# An antibody Fv against a Spiroplasma zinc ribbon protein

A phenylalanine stood out at this site. It sat on a helix of the target, a zinc ribbon domain-containing protein from an unclassified Spiroplasma, with loops from both chains of an antibody Fv gathered around it. Every structure and outcome described here came from computer prediction and assessment of the modelled interface, with nothing measured.

The target sequence, possibly one domain of the protein: MSDGNKNYKKCQSCALAINNDKNRGTNEDGTLSAKYCWHCYKNGQFTQPNINCDEMQQISFSFFKKQHPIKAFFFRKSYFKAIAKLSRWMDKNK

The starting Fv: VH: EVQLVESGGGLVQPDGSLRLSCAVSGYISINNNDWNWIRQTPGKGLEWVASVYASGGIDYNPSVKGRITISRDGSKNTFYLQMNSLRAEDTAVYYCAKVLLILGVGGFDVWGQGTLVTVSS VL: DIQLTQSPSSLSASVGDRVTITCRASKSLSRSGFNLLNWYQQKPGRAPKLLIYAADYLQSGVPSRFSGSGSGTHFTLTISSLQPEDFATYYCQQKYDVPYTFGQGTKVEIK

A model of the two together, with the target as the first chain:
């Protein structure tokens, strides 16, 4: 089987970069998460377990907009679409 | 609008016990957010005491670990601080507070009015 | 534990003045491109009020004369034109790691 889900570069919940191990969340056994950042995932649990995709899109975009205002002006729809495709939210679409 | 109201403060003798309550209104379910107790004294200023997280996880300030328990009851939209083996240094105004849940980077965005706990010497 | 040291401990200023308060952390508060440092205002007999989160994000409903800046271990809160309602004590607070800690406070007084 491929390593496709082994080392994600972006958090599969909020799209924050996680290629730096400092930014990774933790599994229940204390090991680093392959998929999620520390803001979203701790000890095998989501920090906001009941947030929905629309709410995550708004929150994540608000930080993106502050950090990259020119890109945010031009790519809002693309950004929202990218969040909805993250693996955390794809289960809701099945 | 979200409102937090502390209750249960008062005068207590050393080694006594006290249970503080924080009633939450204007929020659908307290199980969907993080909730905190923070206390304040003129000598120590603001001191974080305990958190209960949306995940159900709990953290305590080491200064109170073993004597203090935070808990929540989603059916009553209320969370609690059980305080045991109280000491003079536990005398403070106790605030309950809500976290601005925004990817773990938010601060304490709504506070109660505070309840005074006095441990007589 | 992460220690936060504010400077100055108190200051006197007039309405209209630009006020700057600093907060220094004993350890970097940067993680994932965020600086996990908050600012609060507290008036006597009242609970603290959140002004700034994540170093430079303005909380909803807070006047734009308040701003935050800084990264890593050095942070500032600025009030661009002090108003009568801004005389209060200001606290920085880190939420990088438990125990979450506050600075000792900066009292801003009328001159």

Numbering ran sequentially along each chain, and binder residues carry the label VH or VL. That phenylalanine was target F63. VH CDR-H3 lay against it and the nearby target residues C14, M56 and I59, while VL CDR-L1 reached target L16, N23, W38 and H39. Each candidate made one swap in the working design, the best so far, and was compared with it.

## 1. VL S30R

The swap VL S30R left predicted affinity essentially unchanged. The serine, in CDR-L1, had only grazed target K22, and the much longer arginine found no lasting partner. With little contact to lose and none gained, the starting Fv remained the working design.

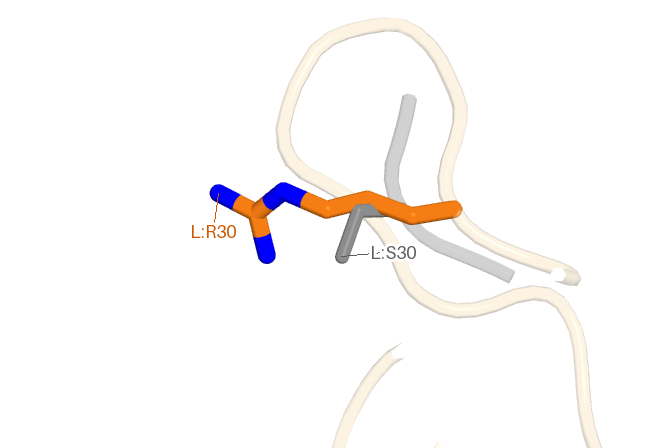
VL S30R, with no target residue near enough to draw; close-ups show the old side chain in gray, the new one in orange and target residues in blue. Dashes in these pictures mark polar contacts in a single prediction; some don't hold up in repeat predictions, and the text doesn't count them.

## 2. VL R31F

With VL R31F, the modelled interaction got much weaker. This CDR-L1 arginine had rested against target W38, and a flexible, positively charged side chain generally suits the face of a tryptophan ring. Phenylalanine offered a rigid, neutral ring instead. The complex could not be placed with confidence, so any explanation remained tentative. The arginine stayed.

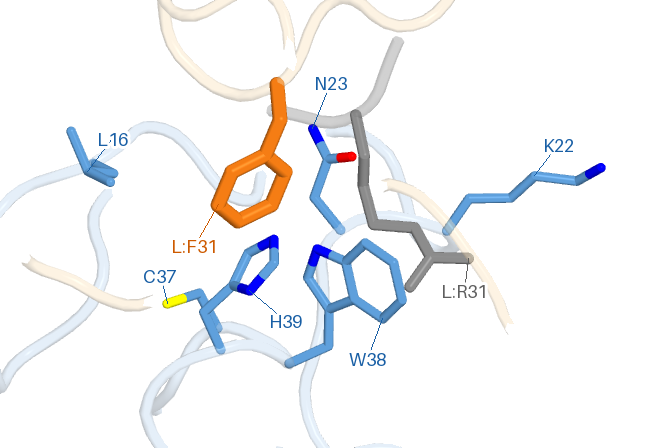
VL R31F amid target residues including K22, N23, W38 and H39.

## 3. VH L101F

VH L101F, in CDR-H3, scored below the working design. Leucine had packed against target Q48, and phenylalanine did the same, so the contacts did not explain the drop. Perhaps the broader ring fitted less comfortably beside this polar loop. Leucine was retained.

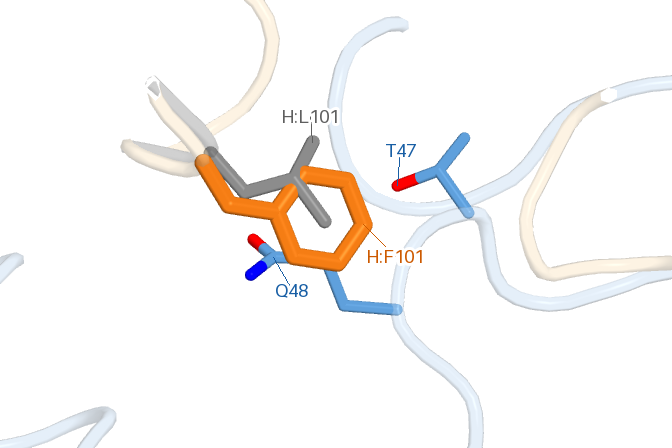
VH L101F beside target T47 and Q48.

## 4. VL Y57I

Predicted affinity decreased sharply with VL Y57I. The CDR-L2 tyrosine had lain against target F63 and K66, where a flat ring could meet both an aromatic neighbor and the hydrocarbon stem of a lysine. The shorter, branched isoleucine may have been unable to cover that surface, although its model was too uncertain to show where it sat. The swap was dropped.

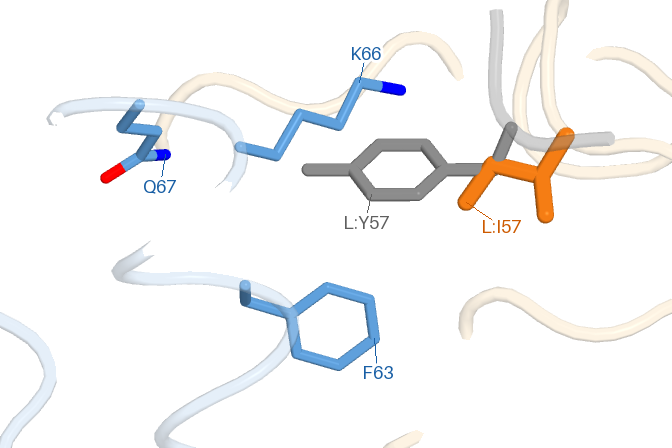
VL Y57I with target F63, K66 and Q67.

## 5. VH G104R

VH G104R made the modelled interaction much stronger. Glycine, in CDR-H3, had scarcely reached target H39. Arginine packed along target W38, H39 and T47 and donated a hydrogen bond to the W38 backbone.

It also brought its positive charge close to that of target K42. The likely reading was that filling an empty space and finding a backbone partner outweighed any repulsion. This candidate became the working design.

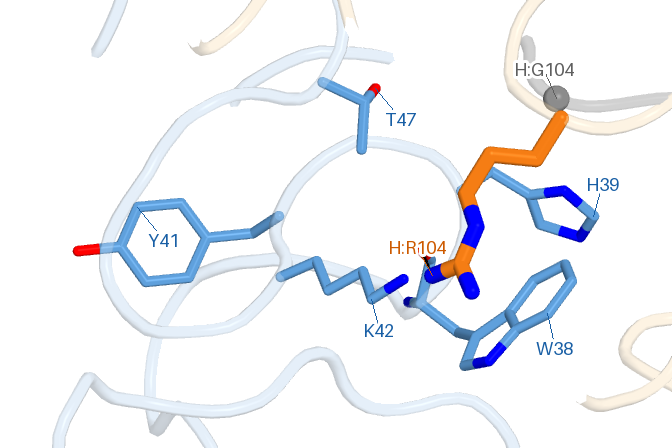
VH G104R among target W38, H39, Y41, K42 and T47.

## 6. VL G33F

Predicted affinity increased with VL G33F. The CDR-L1 glycine had made only glancing contact with target Q67, whereas the new ring packed against both Q67 and target L16. Neighboring VL S32 lost its packing against target H39, but covering the nonpolar leucine apparently more than paid for that. The working design now carried both VH R104 and VL F33.

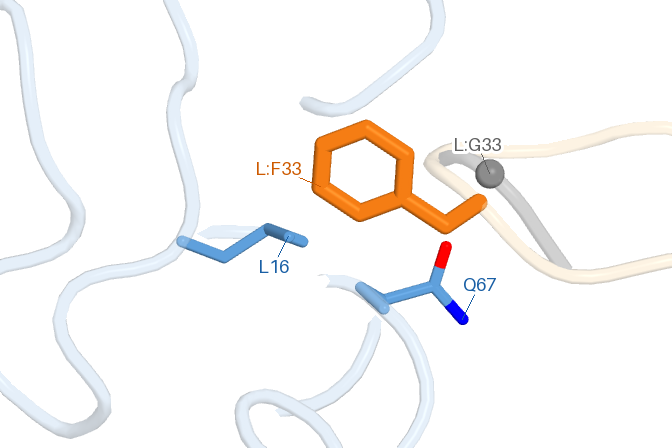
VL G33F next to target L16 and Q67.

## 7. VH R104G

The reversal VH R104G scored far below the working design. Glycine held no persistent contact, so the packing on target W38, H39 and T47 vanished, along with the hydrogen bond to the W38 backbone. Across the interface, VL R31 lost its hydrogen bond to the backbone of target K22, and VL S32 lost its bond to target H39.

The arginine therefore still mattered with VL F33 present, and it may have helped seat CDR-L1 as well. It was kept.

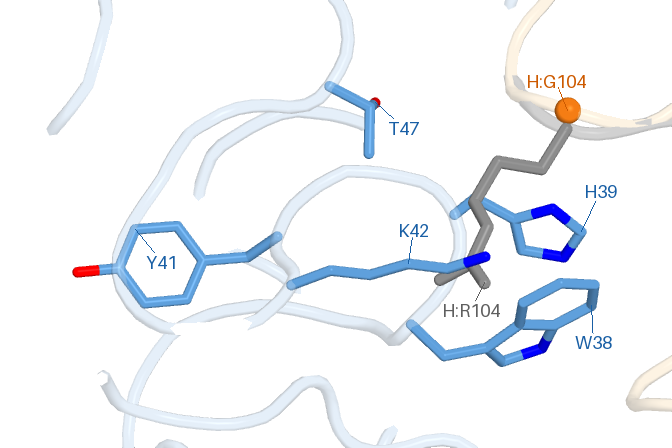
VH R104G with target W38, H39, Y41, K42 and T47.

## 8. VH L103D

A large decrease in predicted affinity followed VH L103D. This CDR-H3 leucine had nestled among target C14, M56, I59 and F63, while its backbone hydrogen-bonded to target H39 and Q48. Aspartate kept only the contact with F63.

The losses spread to VL, where S30 gave up its backbone hydrogen bond to target K22, S32 its bond to target H39, and F33 its packing on target L16. A charged carboxylate is costly to strip of water, so the nonpolar pocket probably could not accept it and the pose shifted. Leucine stayed.

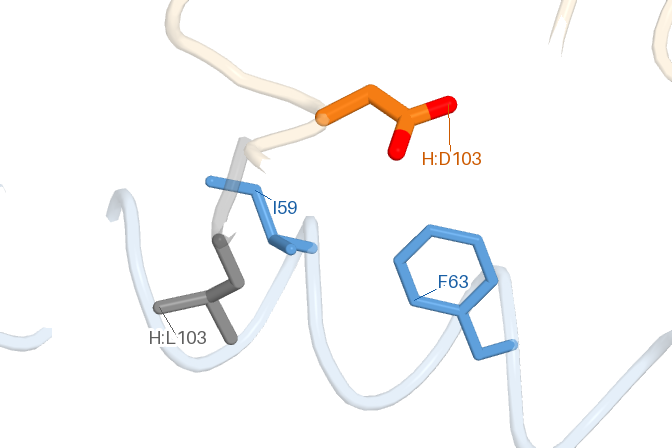
VH L103D near target I59 and F63, with the old binder laid onto the new pose.

## 9. VL Y96I

VL Y96I, in CDR-L3, scored about level with the working design. Tyrosine had packed against target K22, while isoleucine merely brushed target W38. The backbone hydrogen bond from VL S30 to K22 disappeared too. Neither contact with that lysine seemed to contribute much, and the working design was unchanged.

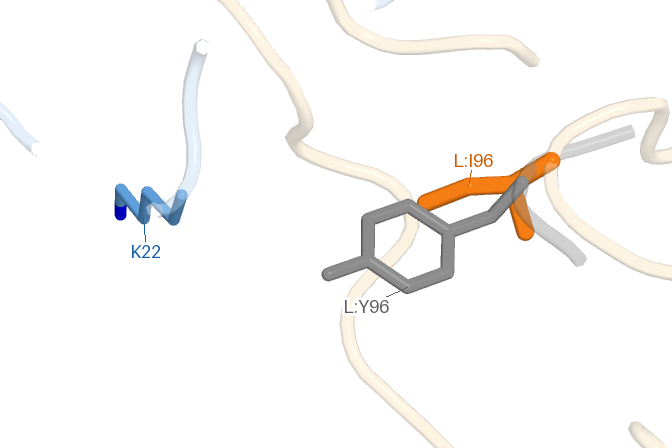
VL Y96I near target K22.

## 10. VH R104M

The modelled interaction got weaker with VH R104M. Methionine still packed against target H39 and T47 and removed the like charge near target K42, but it lost both the packing on target W38 and the hydrogen bond to its backbone.

Nearby contacts rearranged. VH L103 gained packing on target C40 and Q48 but lost its backbone bond to H39. VL S32 gained a hydrogen bond to W38 but lost its backbone bond to target N23, and VL S30 lost its own to target K22.

The penalty was smaller than with glycine, suggesting that a long side chain supplied part of the benefit and arginine's polar tip supplied more. Arginine remained.

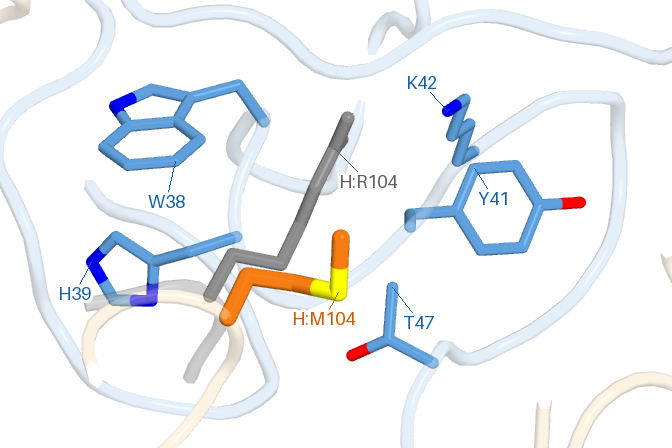
VH R104M alongside target W38, H39, Y41, K42 and T47.

## 11. VL S30A

Predicted affinity held steady with VL S30A. In the working design, the serine's backbone hydrogen-bonded to target K22, whereas alanine had no consistent contact. Losing the bond at no evident cost suggested that it was peripheral. The swap was not carried forward.

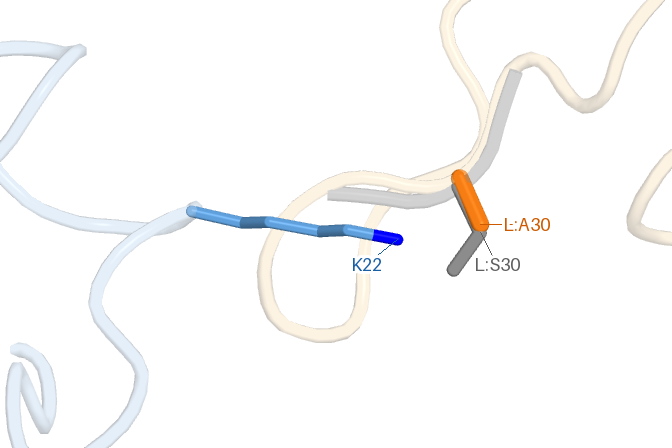
VL S30A beside target K22.

## 12. VH D59G

VH D59G made no real difference to the modelled interaction. The CDR-H2 aspartate had formed a salt bridge with target K42, and glycine put nothing in its place. Salt bridges exposed to water often contribute little, because both partners are already well solvated, and that may have applied here. With nothing gained, aspartate was retained.

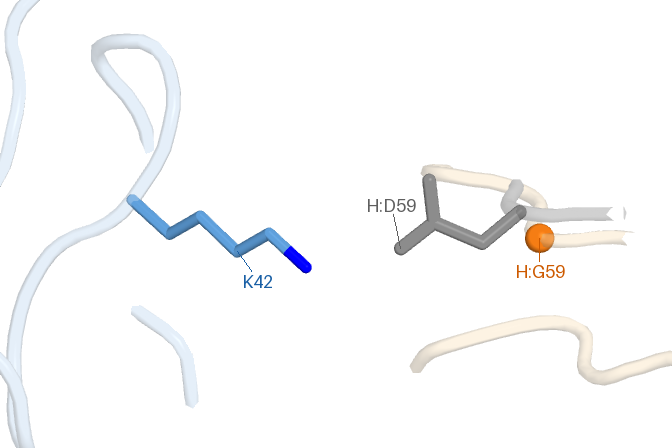
VH D59G and target K42.

## 13. VL F33Y

With VL F33Y, the candidate scored about the same as the working design. Tyrosine preserved the packing on target L16 and Q67 and also reached target F63, without a detectable benefit. Both aromatic residues served where glycine had done less well, which pointed to the ring as the useful part. Phenylalanine stayed.

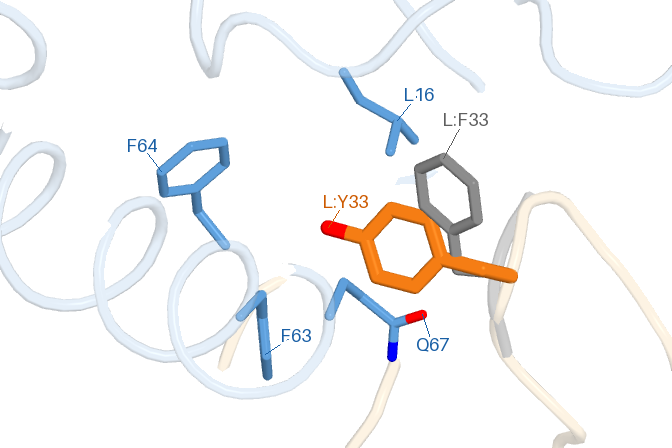
VL F33Y among target L16, F63, F64 and Q67.

## 14. VL S30G

Removing the side chain through VL S30G barely moved predicted affinity. As with alanine, the backbone hydrogen bond to target K22 went and no stable contact replaced it. Arginine, alanine and glycine had now each matched serine, so the target appeared indifferent to this position. Serine was left in place.

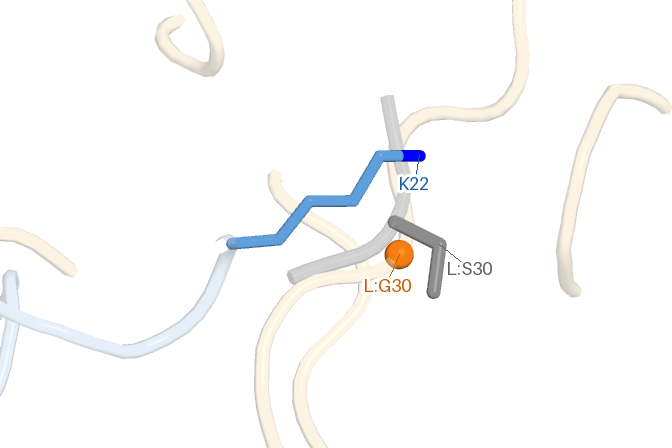
VL S30G near target K22.

## 15. VH I102V

The modelled interaction was about as strong after VH I102V as before. Valine, one carbon smaller, maintained this CDR-H3 position's packing on target I59 and F63.

Around it, the backbone hydrogen bond to target H39 passed from VH L103 to VH R104. VL S32 gained packing on target N23 and W38, while VL S30 and R31 lost their hydrogen bonds to target K22. These changes apparently balanced out, and either branched side chain seemed adequate. The working design kept isoleucine.

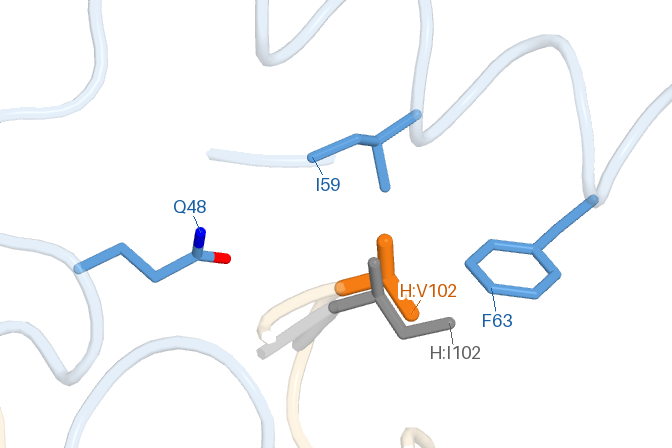
VH I102V with target Q48, I59 and F63.

## 16. VH V105P

VH V105P scored far below the working design. Valine had packed against target F63. Proline is also nonpolar, but it restricts the backbone and lacks an amide hydrogen, so it may have distorted the CDR-H3 stretch carrying VH L103 and R104. No reliable binding arrangement emerged to test that idea. Valine was kept.

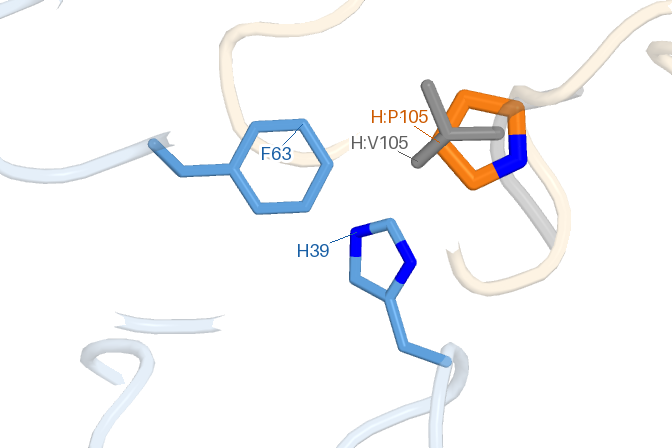
VH V105P near target H39 and F63.

## 17. VL Y96F

Predicted affinity stayed much the same with VL Y96F. The tyrosine's packing on target K22 gave way to a faint contact with target W38, as it had with isoleucine. Neither the hydroxyl nor the ring appeared necessary, and the working design stood.

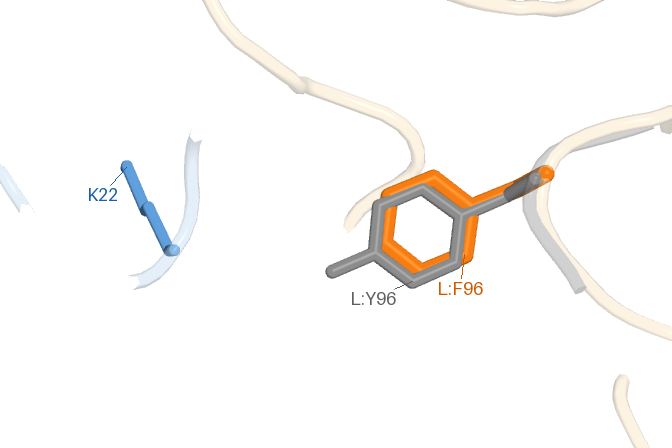
VL Y96F beside target K22.

## What this target wanted

The best design overall combined VH G104R with VL G33F. It scored far above the starting Fv, and its interface was predicted with confidence.

Its sequence: VH: EVQLVESGGGLVQPDGSLRLSCAVSGYISINNNDWNWIRQTPGKGLEWVASVYASGGIDYNPSVKGRITISRDGSKNTFYLQMNSLRAEDTAVYYCAKVLLILRVGGFDVWGQGTLVTVSS VL: DIQLTQSPSSLSASVGDRVTITCRASKSLSRSFFNLLNWYQQKPGRAPKLLIYAADYLQSGVPSRFSGSGSGTHFTLTISSLQPEDFATYYCQQKYDVPYTFGQGTKVEIK

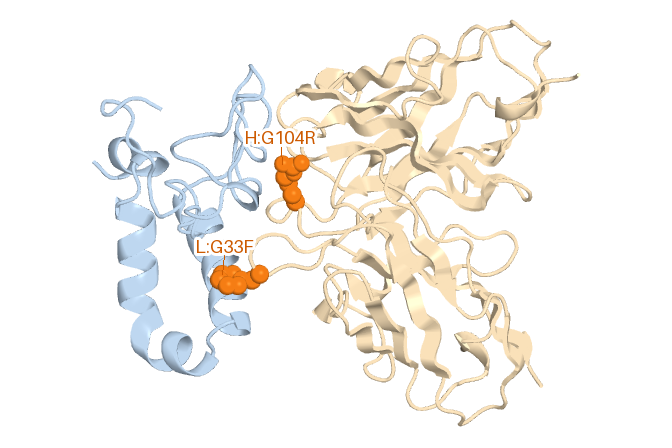
The whole final complex, with the target in pale blue, the binder in pale orange and the side chains changed by VH G104R and VL G33F as orange spheres.

The predictions favored a nonpolar center built around target F63. That meant leucine at VH 103 for the pocket lined by target C14, M56, I59 and F63, isoleucine or valine at VH 102, and valine at VH 105. From the other chain, they favored tyrosine at VL 57 against target F63 and K66, and phenylalanine or tyrosine at VL 33 over target L16 and Q67.

Around target W38, the models preferred arginine at both VH 104 and VL 31, even with target K42 close to the former. Both improvements came from replacing a glycine at the interface with a side chain long enough to reach uncovered target surface. By contrast, VL 30, VL 96 and VH 59 tolerated the swaps tried, so their contacts with target K22 and K42 looked dispensable when changed one position at a time.

The predictions argued against a negative charge at VH 103, glycine or methionine at VH 104, and phenylalanine at VH 101. They also strongly disfavored proline at VH 105, phenylalanine at VL 31 and isoleucine at VL 57, although uncertain poses left the reasons for those losses open.